How can a binder cover greasy side chains without stranding the charges beside them? This site on the uncharacterized Saccharomyces cerevisiae protein YML108W mixes nonpolar patches with acidic residues, lysine-bearing loops and exposed backbone, and polar groups that give up water need new partners.

Target sequence: SKSNTYRMLVLLEDDTKINKEDEKFLKGKPGKMHEFVDELILPFNVDELDELNTWFDKFDAEICIPNEGHIKYEISSDGLIVLMLDKEIEEVVEKVKKFVEENN

Starting minibinder, 87 residues: RRIYDSEVVPPDNILEALADGMDEVRENGGSFRLLIRARAESGEAEVWQIDADADDDLEELLEELEEVLELAEANGEIEASLWRMPN

The predicted pose of the binder on its target:
Amino acid sequence: SKSNTYRMLVLLEDDTKINKEDEKFLKGKPGKMHEFVDELILPFNVDELDELNTWFDKFDAEICIPNEGHIKYEISSDGLIVLMLDKEIEEVVEKVKKFVEENN
Amino acid sequence: RRIYDSEVVPPDNILEALADGMDEVRENGGSFRLLIRARAESGEAEVWQIDADADDDLEELLEELEEVLELAEANGEIEASLWRMPN
Repeated sequence: SKSNTYRMLVLLEDDTKINKEDEKFLKGKPGKMHEFVDELILPFNVDELDELNTWFDKFDAEICIPNEGHIKYEISSDGLIVLMLDKEIEEVVEKVKKFVEENN
Repeated sequence: RRIYDSEVVPPDNILEALADGMDEVRENGGSFRLLIRARAESGEAEVWQIDADADDDLEELLEELEEVLELAEANGEIEASLWRMPN
């Protein structure tokens, strides 16, 4: 069903792949394909901007700043958040899941 | 903290959304992102991203998009959104 809550797509980015031409010819994967890990439901609605900012202030402090340079997120007005982590910090995914659970 | 203006794009409208996005960035600048997800029955999703700005060629982007859509349809039900990313 259509949800008015924010959803976070947790994706891993492997930026070691340099051979893009071979992938297009051999594997047929145009565009940039992201490794999907999970989709997490957040505890605020798309119209609750103050709650979104408060939640993300804490998320920034506890998750993003300690991993600066290896994690980023982008927020859309339709309620989708794309969280990208470098594959080398893949273990941080469990911290993200725990953060979401504990701040629900 | 930035929240990007976006909208859900019905699967039948995805090609039109790409063309409209090109018209907008050629007129107003900036870029846009077409984010395409295919959700399998298992619950897992595949995610593709096409980024474009005024310097890109629409015909080449449409070819890339059609390849992405063919792959996405093979993997599951398609969900798409278009994000506007001003300079």

None of these binders has been made or assayed; all structures and binding effects are computed. Each variant is compared with the parent, the best design so far, and every replacement is in the binder.

Claim: W83L is predicted to bind better than the parent. Agree or disagree?

Prediction: Disagree; it binds far worse. On the binder's fourth strand, W83 covers target E74, I75, S76 and V82, whereas leucine reaches only S76. The smaller side chain probably cannot fill the space under the broad indole ring.

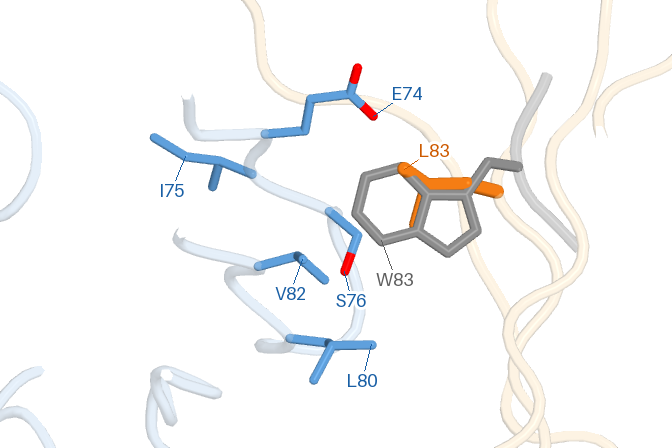
W83L, with the old side chain in gray, the new in orange, and target E74, I75, S76, L80 and V82 in blue. The close-ups each come from a single predicted structure, whose polar contacts are dashed; the text follows the consensus of the predictions, so the two can differ.

Is R1L/E46Q/W83F tolerated without loss of predicted affinity?

Prediction: No, affinity falls sharply. Binder L1 keeps nonpolar contacts but forfeits arginine's salt bridges to target D57 and D60 and hydrogen bonds to N53 and Y73. Binder Q46 only grazes target M33, and F83 leaves target E74 and I75. The blame cannot be divided among the three.

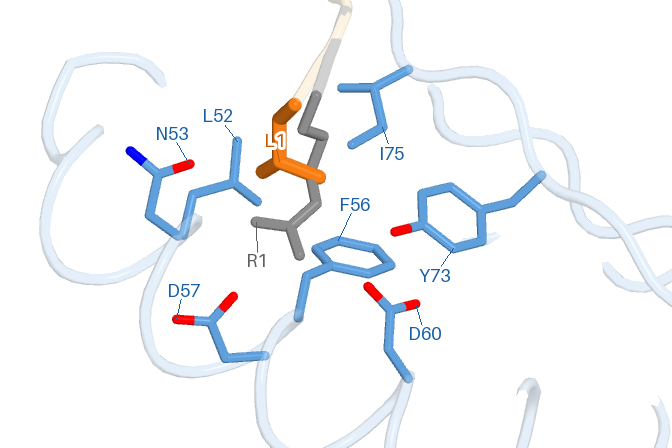
R1L beside target N53, F56, D57, D60 and Y73.

Does D5S/V8L/S81M help or harm modelled binding?

Prediction: It harms it greatly. The parent's V8 rests against target D78, while its D5 and S81 just brush the target. The variant cannot be placed reliably, so no new contacts explain the loss.

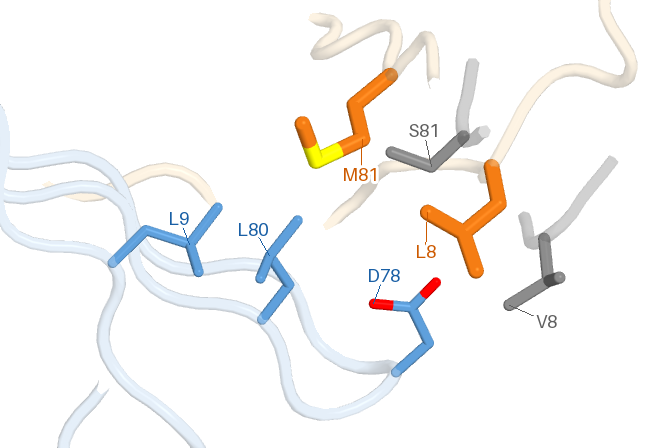
S81M and V8L near target L9, D78 and L80.

Would V68L be expected to hurt the binder's grip?

Prediction: Yes, severely. V68, on the binder's second helix, touches target P30, and with leucine no dependable binding arrangement emerges. The longer side chain may crowd this loop.

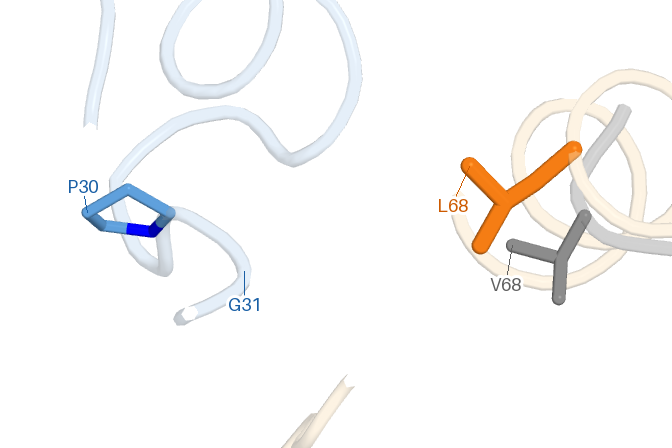
V68L beside target P30 and G31.

Claim: R1K/Y4L/E67T improves on the parent's computed binding. Agree or disagree?

Prediction: Disagree; it binds far worse. The replacements alter the binder's R1 polar network, its Y4 contact with target E74 and its E67 contact with target P30. The variant's placement is uncertain, and no single culprit can be named.

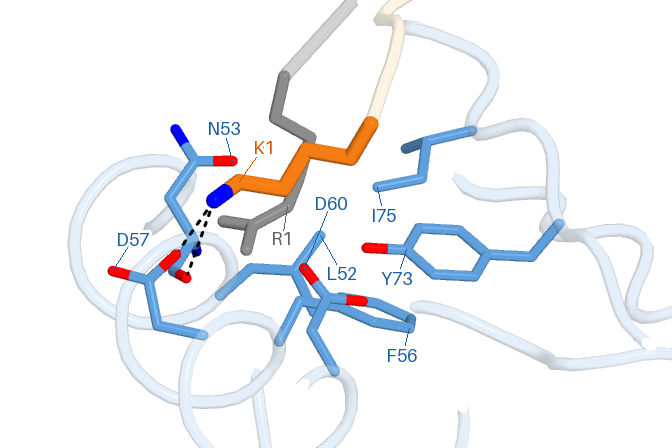
R1K among target N53, F56, D57, D60 and Y73.

Does Q49N preserve predicted affinity?

Prediction: Yes, and affinity even improves. On the binder's third strand, either amide hydrogen-bonds to target H34 while the backbone pairs with target K32. These unchanged contacts do not explain the gain, though a shorter side chain may cost less to immobilize. This variant becomes the parent.

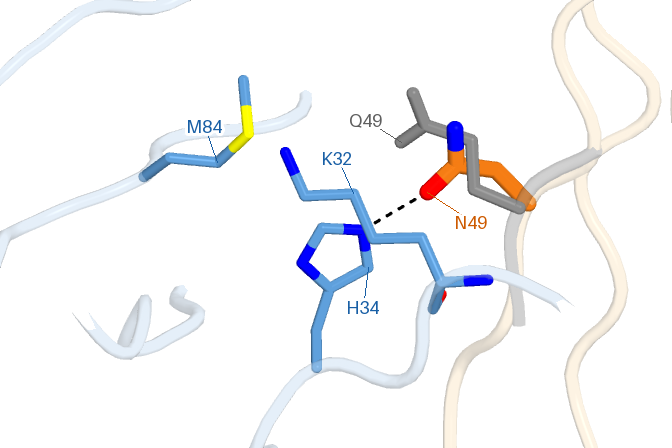
Q49N with target K32, H34 and M84.

Does A19E help or harm computed binding?

Prediction: It harms it. Neither residue at this position on the binder's first helix steadily touches the target, and small contact shifts elsewhere offer no clear explanation. Glutamate might disturb the binder's own fold.

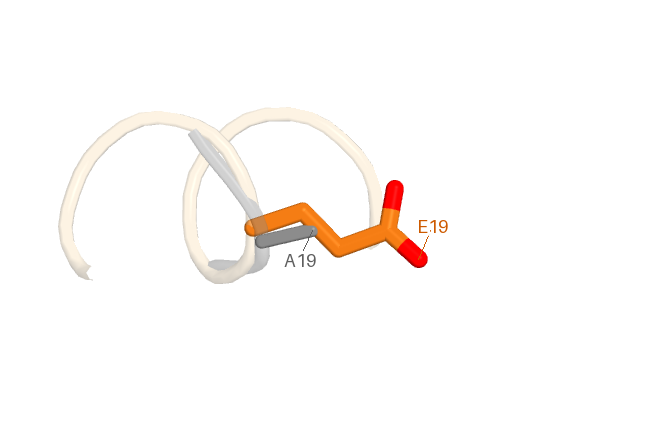
A19E, with no target residue close enough to draw.

Would R1L/I3T/N49E loosen the modelled grip?

Prediction: Yes, it would weaken binding. Binder L1 again lacks the salt bridges to target D57 and D60. Binder T3 leaves target S76 and S77 while gaining L49, and binder E49 keeps the bonds to target K32 and H34. Losing arginine is a plausible cause, but it is not isolated.

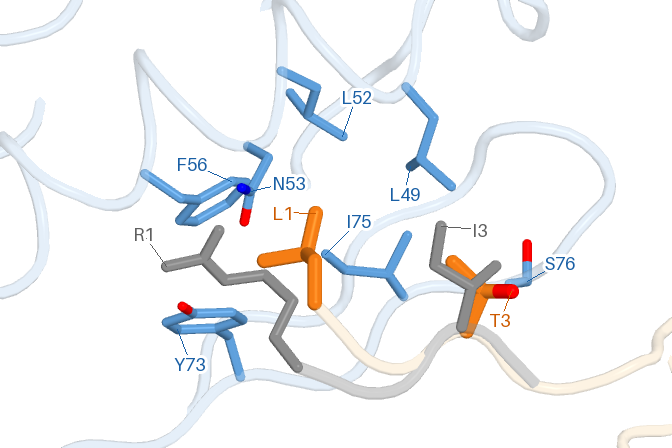
R1L and I3T near target L49, N53, F56, Y73, I75 and S76.

Claim: R37I/E64A/N87Q is a better predicted binder than the parent. Agree or disagree?

Prediction: Agree, it binds better. On the binder's second strand, I37 keeps target L9 but gives up L80 and a salt bridge to E39. Binder E79 now pairs with target R7, perhaps helped by the removal of a nearby positive charge. Binder A64 settles against target P30, which glutamate only skimmed, and position 87 stays out of steady contact. Credit belongs to the set, and all three carry forward.

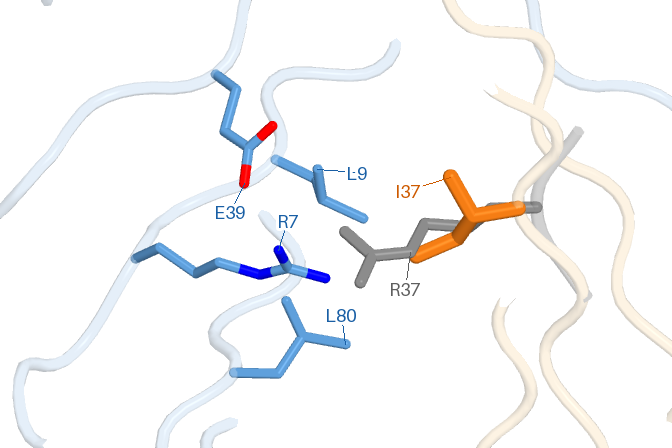
R37I among target R7, L9, E39 and L80.

Is E46R tolerated without loss of computed affinity?

Prediction: Yes, with affinity about unchanged. On the binder's third strand, glutamate and arginine both lie against target M33, suggesting that their carbon stems matter more than the sign of the charge. The parent keeps E46.

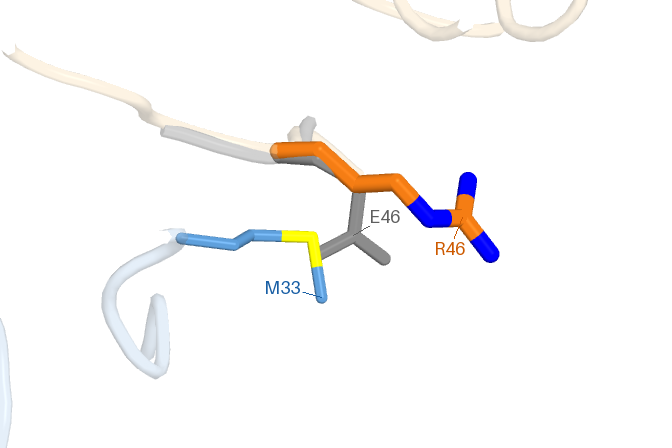
E46R beside target M33.

Does D53Q help or harm predicted binding?

Prediction: Neither, really. This binder loop residue loses its salt bridge to target K27. That pair may be worth little in water, or new contacts such as binder L61 with target K29 may compensate. The parent stays.

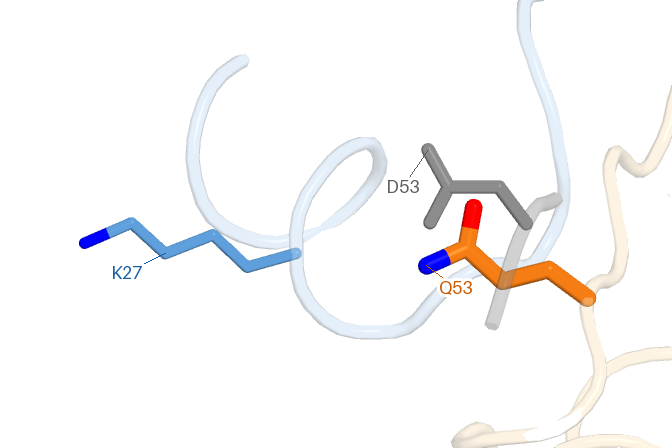
D53Q near target K27.

Would E46M be expected to hurt the binder's hold?

Prediction: No, it would improve it slightly. Both residues touch target M33, and no new partner appears. Methionine plausibly suits that nonpolar neighbor a little better than charged glutamate or arginine does. The replacement joins the parent.

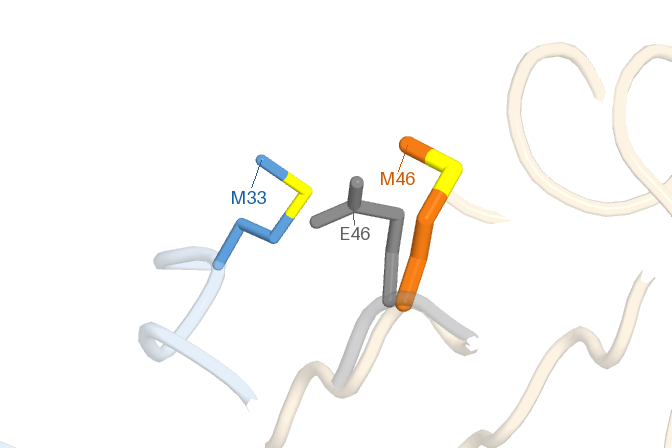
E46M beside target M33.

Claim: S81T binds better than the parent in the model. Agree or disagree?

Prediction: Disagree; it is about equal. Serine on the binder's fourth strand hydrogen-bonds to target D78, whereas threonine scarcely meets D78 or L80. The bond seems dispensable, although gains around binder W48 and N49 may offset its loss. S81 stays.

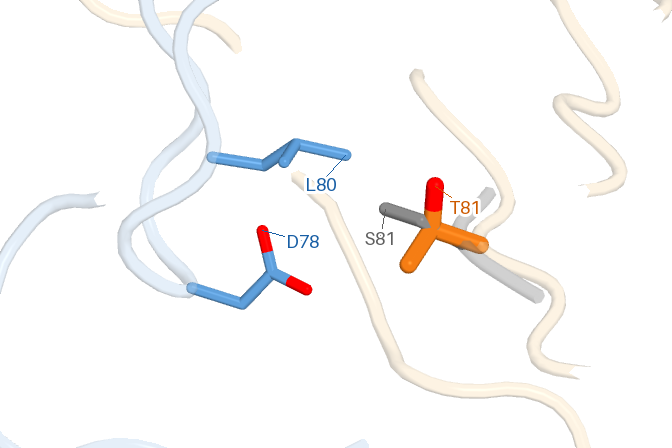
S81T near target D78 and L80.

Is R33N tolerated without loss of modelled affinity?

Prediction: Yes, affinity is much the same. This second-strand binder position loses its salt bridge to target E74, keeps L26 and adds F25. Binder Y4 picks up a hydrogen bond to target E74, possibly compensating. The parent is unchanged.

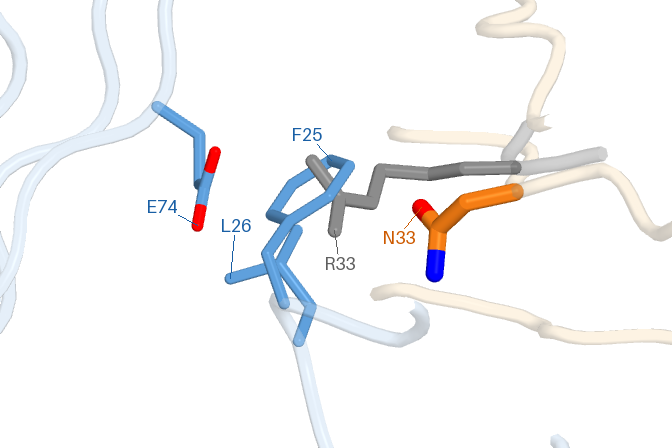
R33N with target F25, L26 and E74.

Does W48L help or harm expected binding?

Prediction: It harms it. Leucine keeps tryptophan's contact with target M33 and adds F25, but neighboring binder N49 loses its hydrogen bond to target H34. The large ring may help hold the third strand in position. W48 remains.

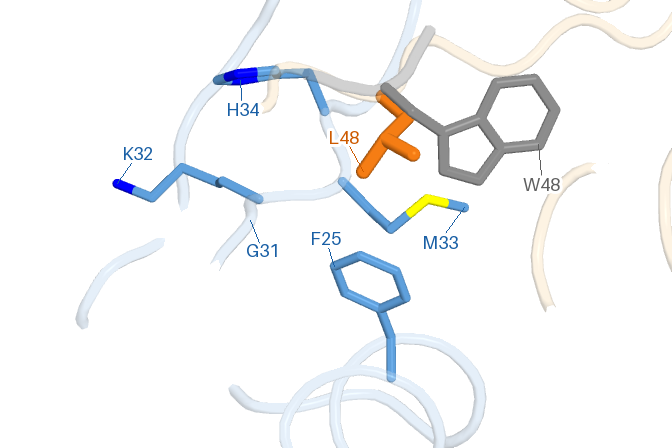
W48L near target F25, K32, M33 and H34.

Would S6A weaken the predicted grip?

Prediction: No, binding should hold steady. On the binder's first strand, alanine loses serine's side-chain hydrogen bonds to target S76, S77 and D78, but keeps a backbone bond to S77 and leans on D78. The hydroxyl's bonds may only repay the cost of leaving water. The parent retains S6.

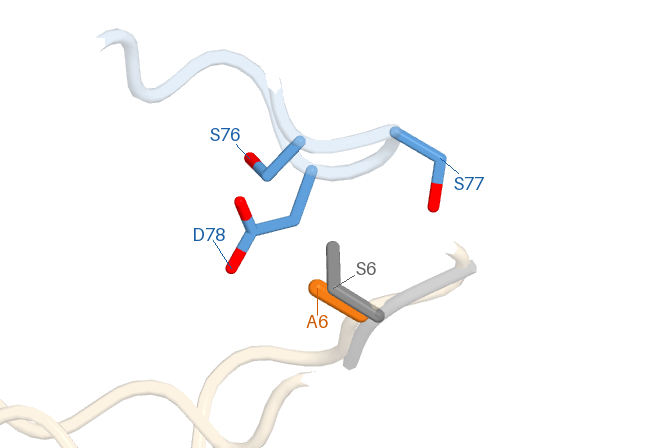
S6A beside target S76, S77 and D78.

The best design overall carries R37I/E46M/Q49N/E64A/N87Q. It is predicted to bind far better than the start, with a confidently modelled interface.

Final sequence: RRIYDSEVVPPDNILEALADGMDEVRENGGSFRLLIIARAESGEAMVWNIDADADDDLEELLEALEEVLELAEANGEIEASLWRMPQ

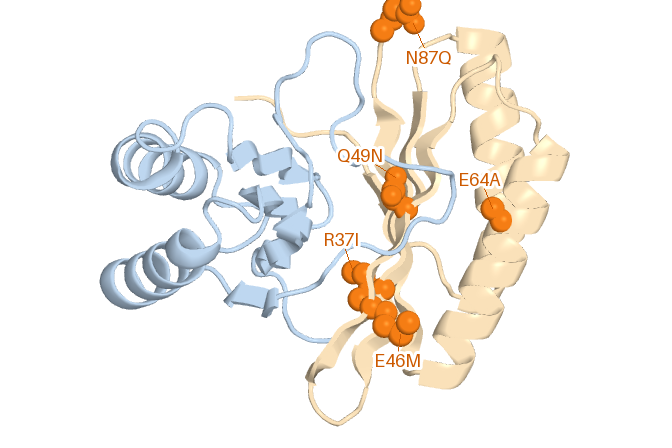
The final complex, with the target in pale blue, the binder in pale orange and side chains that differ from the start as orange spheres.

What does this target want from a binder? The modelled interface rests on backbone pairing in two places: binder Y4 with target I75 and S77, and binder V47 and N49 with target H34 and G31. Around these, the predictions favor tryptophan over leucine at binder positions 83 and 48, the short amide of asparagine at 49 and, slightly, methionine at 46. Arginine at binder position 1, bridging target D57 and D60, also looks valuable, as do nonpolar I37 against target L9 and small A64 against target P30, though all three are judged only from combined replacements.

The polar contacts of binder S6, R33, D53 and S81 can each be given up at little predicted cost. The predictions argue against shrinking either tryptophan to leucine, lengthening binder V68 to leucine beside the target's P30 loop, or placing glutamate at binder position 19, even though it lies away from the interface.